Biochemist: The target is a peptidase S11 D-alanyl-D-alanine carboxypeptidase A N-terminal domain-containing protein from Betaproteobacteria.

Target sequence: MTPRSLLVAALFGLSMLQPLANLAEAAASPAAGASAKPAAKKPIAKTVAQKKKAALKSSTRKTVRKARAGSATSKARRLSVRLAPAAAGASAALVAPAAAAEDVALTLDAGGMPELGSSAFYVINSTNGEVLLERNASAVVPIASITKLMTAMVALDAGQSLSELMTISRDDIDTLKGTGSRLSIGTTLSREEMLNLALMSSENRAASALARYYPGGEQAFIEAMNVKARLLGLWNTRFHDSTGLNPANVSSPRDLAKMVSAAAAYPLIREFSTAPERHVDVRGRLTRFGNTNGLVKSPEWSISVSKTGYISEAGRCLVMQTWLHQQPVVMVLMDSNGRYTRTADAKRVRKWIEQSATQRVAAAPVRREG

Starting minibinder: MRRRRDDDEEEEEERREEIRELELMMAVRVKRMEEAARAGDPRSFKFALLQFRMKQAEAEELRRML

A model of the two together, with the target as the first chain:
């Protein structure tokens, strides 16, 4: 160890220096060959691999396949959402113990917090602001396609005609991450359809077109996104594009919860972000687009706002507003890993909340230092 | 119930793709730890280290399934 290494250990503590050294060794070992980017193979390619529907990701693949076969189930779920939240609240209370026991295991840490696969999370009752769960809730992180909730709010606030036709152009092509799209150049859809695809299926070209057709163009749109963020009190939030492909689009879990709550005031955002699927005419070919969050198809969930996100810098993220015990709960789940998928973590959070309600909800969750 | 040889091969390739994605995400967190150390920012360093460890554990689990 050099004298500088000892100084760094004194500043950060010995435990931080050791993990950094071990990390460098791990990165040099098996990952040395993996430093090459798997070129254009994005998380979208992983989503396409999920569509191949092998049995490996059995819960996810079988759920997606069951959701397709259960189109009537999705219809019943939408009917449940249209029925008053009070009726859905009663159903949620009755289902909680059995559903939680079958789908996910819930393990608690020493502080009584659920063990989640998300490196940062924030869960609140959005009616009274009660914080139910949090970890790293002030961390400023890339947010990926969660950006599109702000994009939709800004686009709707402009008051432009929803029937105005918009055409995908060369300017809408992703040059940052090289993601593909089924919205080919020349595809012409209404602003309403672009909003639906941006929110439901996270279509980057749709979100890009919404910004490009804004009064004053894309630059004015991004300025409006940041003005809206300030008006909402999102002091740890900054936007540089309308898609979230730029990792400079950042927020904190706390700010994202406020953003989700604000988005929930928009009827069209509620409708489009929770739509299970849509068929769209792509230059003469009827093309199916599905929701990136499989939970919107589940009759056990009453979701009013949903958005997924993924880029390497953000990890796999999910934000939702959902009804639990007749209260709107906002869940922000950032950077979920492996068997602790973002939907599995959402189920763990729900299971934990429902168990706490059974034992009589007495206080806010005990928060431990991160 | 719907297992076939082609399904097993597809499942293994999907696991390998997940491992490659995890390794890319880990590399980003290594860079963030280095930046946090240079900036004297222990909070950011601790957070990036947490993220790295979670991804490393997942990659190790997936490798055991191959």
């Amino acid at each position: 160890m050099t004298p500088r290494s000892l100084l760094v250990a004194a500043l950060f503590g010995l435990s931080m220096l050791q993990p950094l050294a071990n990390l460098a060794e791990a990165a040099a070992s098996p990952a040395a060959g993996a430093s090459a980017k798997p070129a254009a193979k994005k998380p979208i390619a992983k989503t396409v691999a999920q569509k191949k529907k092998a049995a490996l990701k059995s819960s996810t693949r079988k759920t997606v396949r069951k959701a397709r076969a259960g189109s009537a189930t999705s219809k019943a779920r939408r009917l449940s959402v249209r029925l008053a939240p009070a009726a859905a609240g009663a159903s949620a209370a009755l289902v909680a113990p059995a559903a939680a026991a079958e789908d996910v295991a819930l393990t608690l840490d020493a502080g009584g917090m659920p063990e989640l696969g998300s490196s940062a999370f924030y869960v609140i009752n959005s009616t009274n602001g009660e914080v139910l769960l949090e970890r790293n809730a002030s961390a400023v992180v890339p947010i990926a396609s969660i950006t599109k909730l702000m994009t939709a709010m800004v686009a709707l606030d402009a008051g432009q005609s929803l029937s105005e036709l918009m055409t995908i152009s060369r300017d809408d092509i992703d040059t940052l991450k090289g993601t593909g799209s089924r919205l080919s150049i020349g595809t012409t859809l209404s602003r309403e359809e672009m909003l639906n695809l941006a929110l439901m299926s996270s279509e980057n070209r749709a979100a890009s077109a919404l910004a490009r057709y804004y009064p004053g163009g894309e630059q004015a749109f991004i300025e409006a996104m940041n003005v809206k963020a300030r008006l909402l009190g999102l002091w740890n939030t900054r936007f540089h594009d309308s898609t979230g492909l730029n990792p400079a689009n950042v927020s904190s879990p706390r700010d994202l919860a406020k953003m989700v709550s604000a988005a929930a005031a928009y009827p069209l955002i509620r409708e489009f972000s929770t739509a299970p699927e849509r068929h769209v005419d792509v230059r003469g070919r009827l093309t199916r687009f599905g929701n990136t969050n499989g939970l919107v198809k589940s009759p056990e969930w009453s979701i009013s706002v949903s958005k997924t996100g993924y880029i390497s810098e953000a990890g796999r993220c999910l934000v939702m507003q959902t009804w639990l015990h007749q209260q709107p709960v906002v869940m922000v789940l950032m950077d979920s890993n492996g068997r602790y998928t973002r939907t599995a973590d959402a189920k763990r959070v729900r299971k934990w909340i429902e168990q706490s309600a059974t034992q009589r909800v007495a206080a806010a969750p005990v928060r431990r230092e991160g | 119930m719907r297992r076939r040889r082609d399904d097993d091969e597809e499942e293994e390739e999907e696991r390998r793709e997940e491992i490659r994605e995890l390794e890319l995400m880990m590399a980003v967190r290594v860079k963030r730890m280095e930046e946090a150390a240079r900036a004297g920012d222990p909070r950011s360093f601790k957070f990036a280290l947490l993220q790295f460890r979670m991804k490393q554990a997942e990659a190790e689990e997936l490798r055991r399934m191959l």

All structures and binding effects here are computed, not measured.

What does Glu14Ser/Glu23Asp/Arg29Leu/Gln56Ala do to the binder?

Structural biologist: Of these, only Arg29 has steady contacts, hydrogen bonding to the backbone of target Ser312 and Glu313 and forming a salt bridge with Asp335. The modelled interaction gets much weaker. No reliable pose emerges, plausibly because leucine can supply neither the charge nor the hydrogen bonds. The starting design remains the baseline.

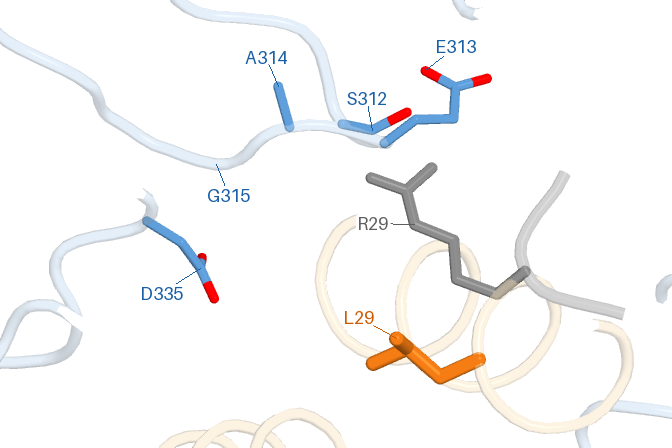
Arg29Leu, with the old side chain gray, the new one orange, and target residues including Ser312, Glu313 and Asp335 blue. Only one of the repeated predictions is pictured each time, with dashes for its possible hydrogen bonds; the text counts only contacts that most of the models share.

Biochemist: What about Asp7Asn/Arg15Tyr?

Structural biologist: Neither original residue consistently touches the target, and predicted affinity is about unchanged. The pose shifts and Tyr15 hydrogen bonds to target Arg339, with no evident net benefit, so neither change is kept.

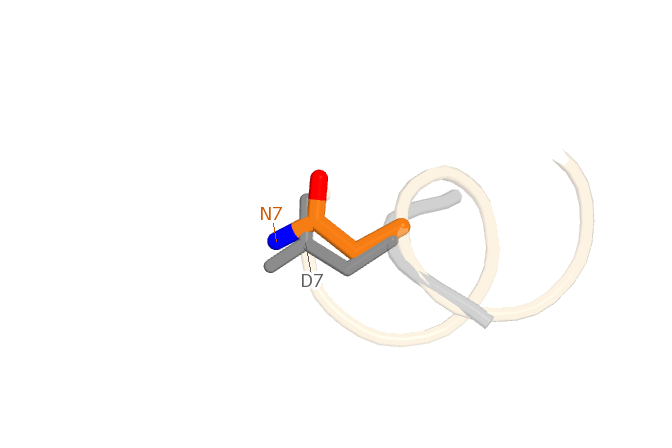
Asp7Asn, with no target residue close enough to draw.

Biochemist: How does Arg3Trp/Phe47Trp/Phe52Pro/Lys55Arg fare?

Structural biologist: Phe47 rests against target Ser119, Ala120, Asn136, Ala139 and Val141, while Lys55 bonds with target Asp335 and Asn337. The other two lack steady partners. This design comes out far behind in the prediction, with no dependable placement. Proline may disrupt the binder's second helix, or tryptophan may crowd the phenylalanine's site, but their effects cannot be separated.

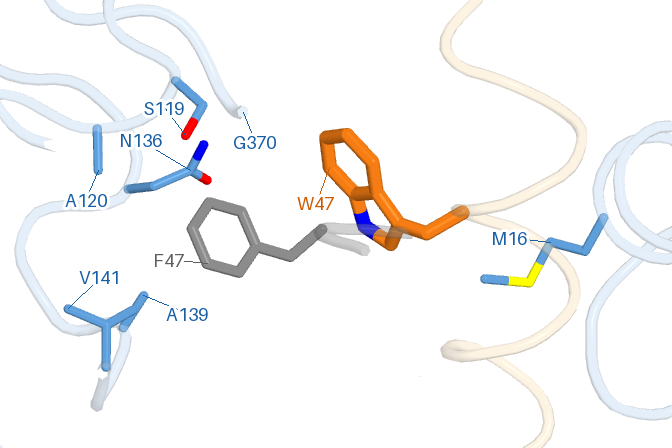
Phe47Trp beside target Ser119, Ala120, Asn136, Ala139 and Val141.

Biochemist: And Glu17Arg/Arg20Lys/Arg29Gln/Gln51Met?

Structural biologist: Glu17 and Arg20 have no regular contacts, but Gln51 hydrogen bonds to target Ser119 and Asp335, the aspartate that binder Arg29 also holds. Predicted affinity is much lower, and the pose is uncertain. Glutamine lacks arginine's charge and methionine lacks glutamine's amide, so that aspartate probably loses partners from both binder helices.

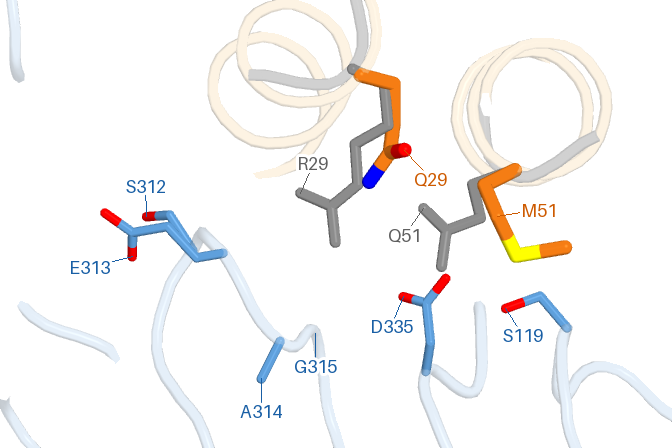
Arg29Gln/Gln51Met near target Ser119, Ser312, Glu313 and Asp335.

Biochemist: What happens with Met25Glu/Val28Glu?

Structural biologist: On the first helix, Met25 lies against target Ser312, and Val28 against target Glu313. The design is predicted to bind far more weakly. It has no trustworthy pose, but the chemistry suggests a reason: nonpolar packing gives way to negative charges, which are costly to bury and would sit beside a target glutamate.

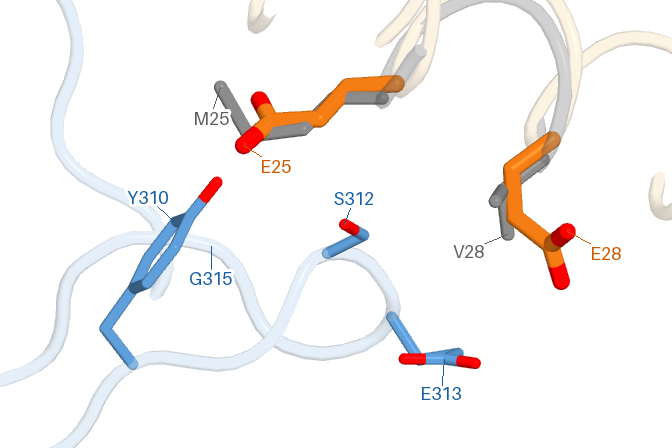
Met25Glu/Val28Glu with target Tyr310, Ser312, Glu313 and Gly315.

Biochemist: Where does Glu11Arg/Met54Gln land?

Structural biologist: Glu11 has no steady partner, whereas Met54, on the second helix, covers target Gly117 and Ser119. The pair is predicted to be harmful. In a shifted pose, Gln54 only grazes those residues and target Arg135 and Asn337. A polar amide probably settles against this surface less well than methionine does.

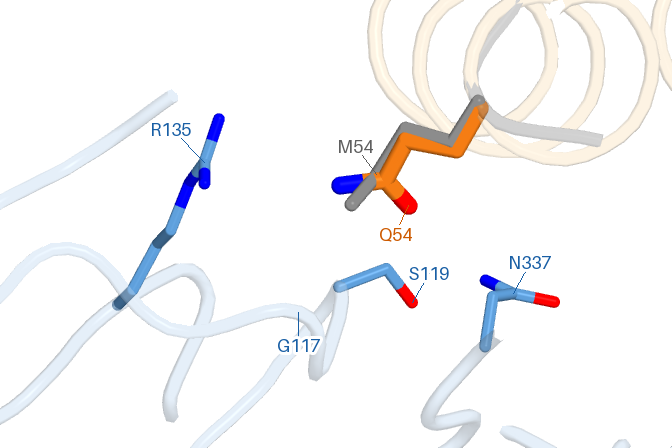
Met54Gln among target Gly117, Ser119, Arg135 and Asn337.

Biochemist: What of Arg29Asn/Met33Trp/Phe52Val/Glu58Ser?

Structural biologist: Arg29 holds the target's backbone and Asp335, Met33 brushes target Leu20 and Leu23, and Phe52 has no regular contact. Glu58 lies against target Asn337 and Gly338, hydrogen bonding to the glycine's backbone. The modelled interaction gets far weaker, leaving no reliable pose. Asparagine is likely too short to replace arginine, and it is uncharged, though the other changes may contribute.

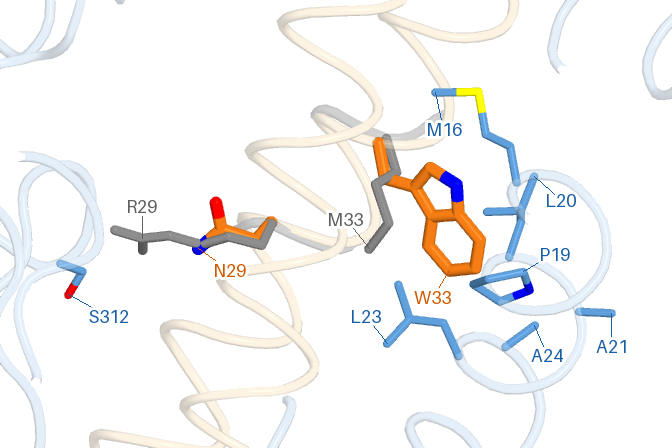
Arg29Asn/Met33Trp with target residues including Leu20, Leu23 and Ser312.

Biochemist: And Met25Phe/Met54Ala?

Structural biologist: Met25 meets target Ser312, and Met54 meets target Gly117 and Ser119. Replacing both puts the design far behind in the prediction, with its placement unresolved. A rigid ring may fit poorly where methionine can bend, while alanine may leave a gap. Either could be responsible.

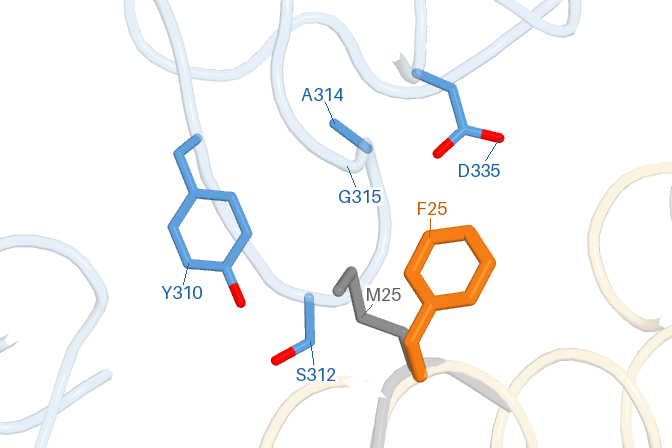
Met25Phe near target Tyr310, Ser312 and Asp335.

Biochemist: What does Glu14Met/Leu24Asp do?

Structural biologist: Both original residues sit on the first helix without steady target contacts. Predicted affinity is higher, and this becomes the baseline. The pose shifts, with Asp24 just skimming target Ala39 and Ser312 and Met14 finding no consistent partner. These contacts do not explain the gain.

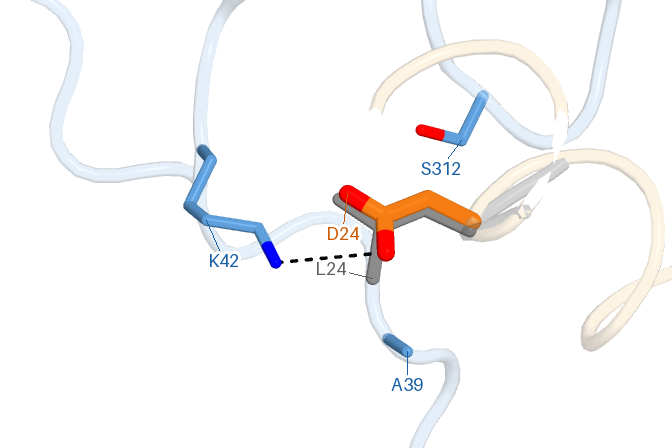
Leu24Asp with target Ala39, Lys42 and Ser312.

Biochemist: From that baseline, how does Glu18Asp/Val30Ile do?

Structural biologist: Glu18 lightly touches target Gly338, as Val30 does target Phe12. The changes are predicted to be harmless but offer no clear gain, so the baseline stays. In a different pose, Asp18 forms a salt bridge with target Arg339 and Ile30 rests on target Ala24. New contacts need not raise predicted affinity.

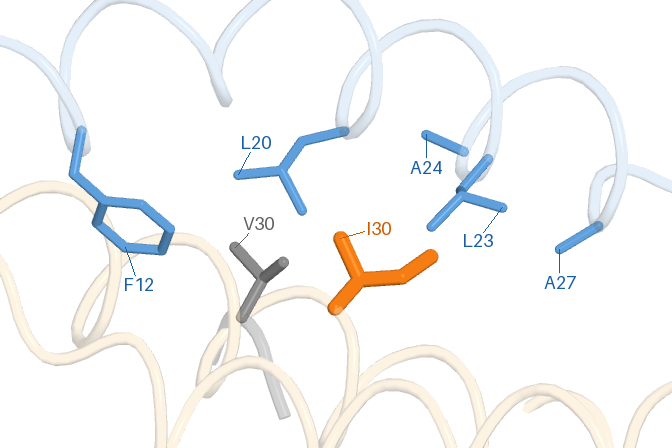
Val30Ile near target Phe12, Leu20, Leu23, Ala24 and Ala27.

Biochemist: And Val30Ile/Arg38Ser?

Structural biologist: Val30 and Arg38 make only glancing contact, with target Phe12 and Ala32 respectively. The design comes out about level in the prediction and is not kept. Neither new residue has a steady partner, although a shift brings binder Pro42 against target Ala27. Both changed positions seem peripheral.

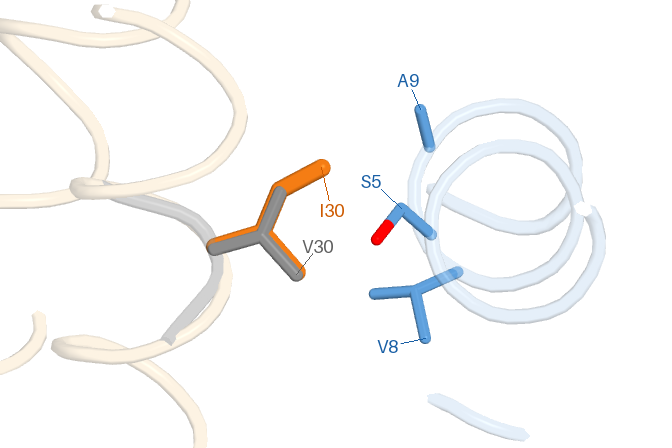
Val30Ile with target Ser5, Val8 and Ala9.

Biochemist: What follows from Arg29Tyr/Arg38Lys?

Structural biologist: Arg29 still bonds with target Ser312, Glu313 and Asp335, while Arg38 grazes target Ala32. Predicted affinity is far lower, and no convincing pose appears. Since position 38 tolerates serine, losing Arg29 is the likelier cause. Tyrosine offers a hydroxyl but cannot replace the salt bridge.

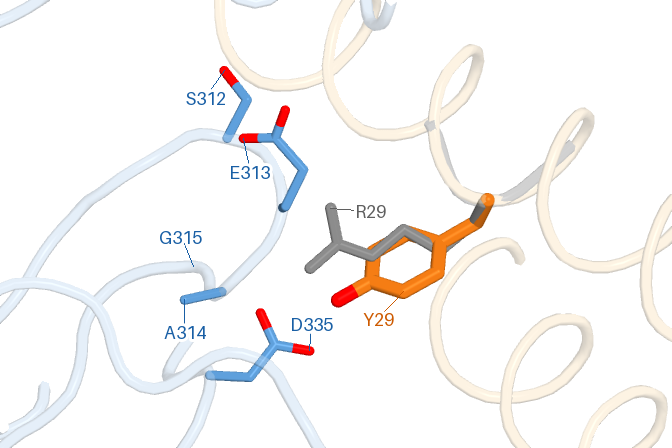
Arg29Tyr beside target Ser312, Glu313, Ala314, Gly315 and Asp335.

Biochemist: How about Met33Tyr/Leu50Ala?

Structural biologist: In this baseline, Met33 presses against target Phe12, and Leu50 against target Arg135. Together the changes are predicted to be very harmful. The binder adopts a different pose in which neither new residue keeps a steady contact. Alanine probably cannot reach the arginine, and tyrosine may fit poorly in methionine's place.

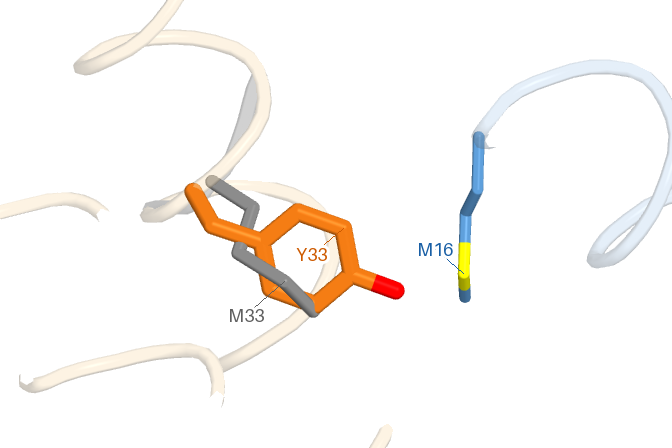
Met33Tyr with target Met16.

Biochemist: What is the effect of Glu21Ala/Phe47Asn?

Structural biologist: Glu21 forms a salt bridge with target Arg316 and touches Ile44, while Phe47 covers the target patch around Ala139 and Val141. The design is predicted to bind much more weakly. As the pose shifts, Ala21 gains packing and a backbone hydrogen bond with target Tyr310, and binder Glu18 takes over the salt bridge. But Asn47 has no steady contact, and binder Leu50 and Gln51 lose theirs, suggesting that the phenylalanine ring helps seat the second helix.

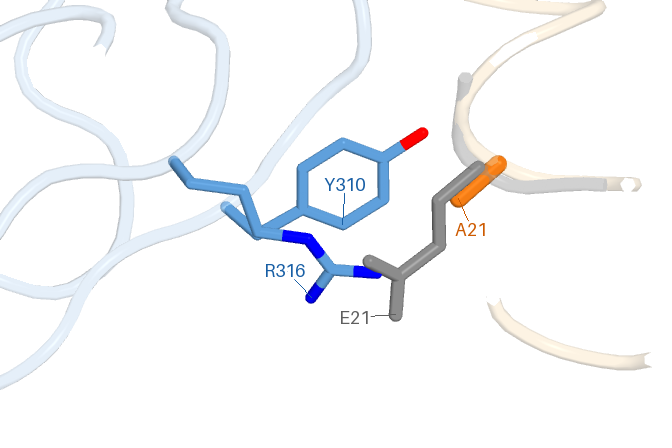
Glu21Ala beside target Tyr310 and Arg316.

Biochemist: And Glu10Arg/Leu50Ala?

Structural biologist: Glu10 has no regular partner, while Leu50 leans on target Arg135. The modelled interaction gets weaker. The pose shifts, and neither replacement steadily engages the target. Both designs containing Leu50Ala fall behind, which suggests that leucine's reach matters, though neither isolates it.

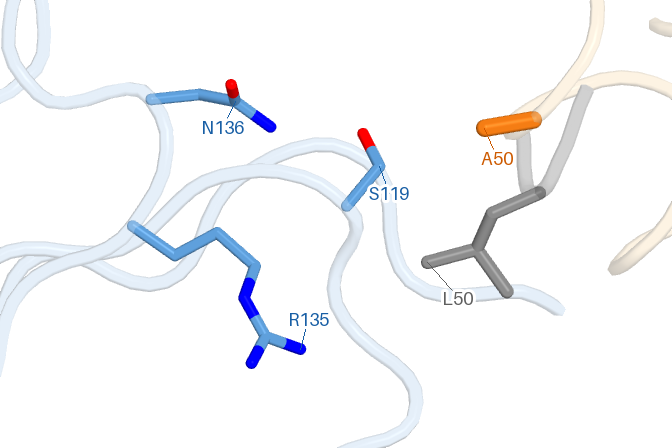
Leu50Ala near target Ser119, Arg135 and Asn136.

Biochemist: How does Glu18Asp/Glu23Gln/Val30Ile/Glu58Tyr fare?

Structural biologist: Glu58 rests on target Gly338, which binder Glu18 only brushes. Val30 grazes target Phe12, and Glu23 has no steady contact. This design is predicted to bind more tightly and becomes the baseline. In a shifted pose, Tyr58 lies across target Asn337 and Gly338, and Asp18 packs against target Arg339 and forms a salt bridge with it. Gln23 and Ile30 lack regular partners. Because Glu18Asp/Val30Ile alone makes little difference, a flat ring on the target loop is a plausible source of the gain, but Glu23Gln or the combination could matter.

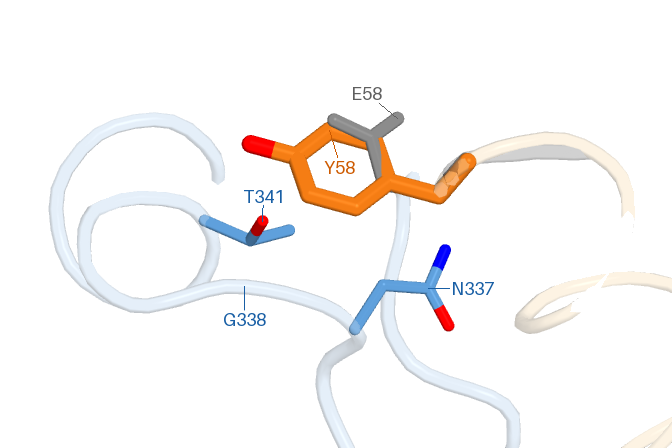
Glu58Tyr with target Asn337, Gly338 and Thr341.

Biochemist: Which design is best overall?

Structural biologist: The one carrying Glu14Met/Glu18Asp/Glu23Gln/Leu24Asp/Val30Ile/Glu58Tyr. It comes out far ahead of the start in the prediction, with a confidently modelled interface.

Its sequence: MRRRRDDDEEEEEMRREDIRELQDMMAVRIKRMEEAARAGDPRSFKFALLQFRMKQAYAEELRRML

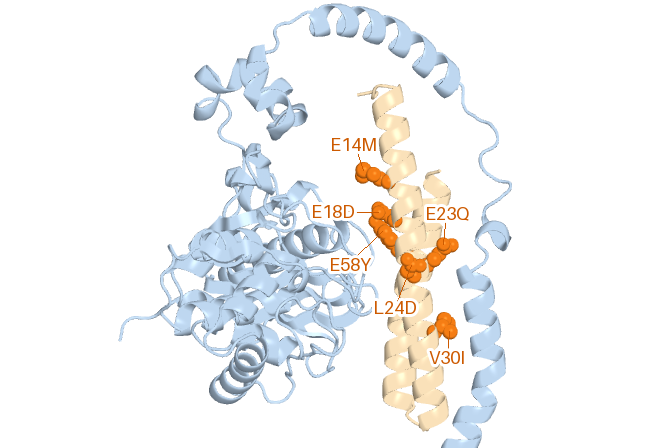
The whole final complex, with the target pale blue, the binder pale orange, and side chains that differ from the start as orange spheres.

Biochemist: What does this target want from a binder?

Structural biologist: The predictions favor a polar center around target Asp335, with positive charges from binder Arg29 and Lys55 and an amide from Gln51. Arg29 also holds the target backbone at Ser312 and Glu313, with binder Arg32 joining it at the latter. Every design replacing Arg29 falls far behind, although each carries other changes.

Around that center, they favor nonpolar packing: Met25 and Val28 near target Ser312, Phe47 on the target's Ala139 and Val141 patch, Leu50 along target Arg135, and Met54 over target Gly117 to Ser119. The best design adds the ring of Tyr58 against target Asn337 and Gly338.

Acidic side chains suit the places facing the target's Arg316 and Arg339, where binder Glu21 pairs with the former and Glu17 and Asp18 with the latter. In the final model, Met14 also lies against target Arg339 and Tyr340.

The predictions argue against acids at binder positions 25 and 28 together, small or polar replacements at 47, 50 and 54, and probably proline within a helix. Extra bulk at 25, 33 or 47 appears only in designs that fall far behind. Since the changes always come in groups, these preferences for individual positions remain inferences.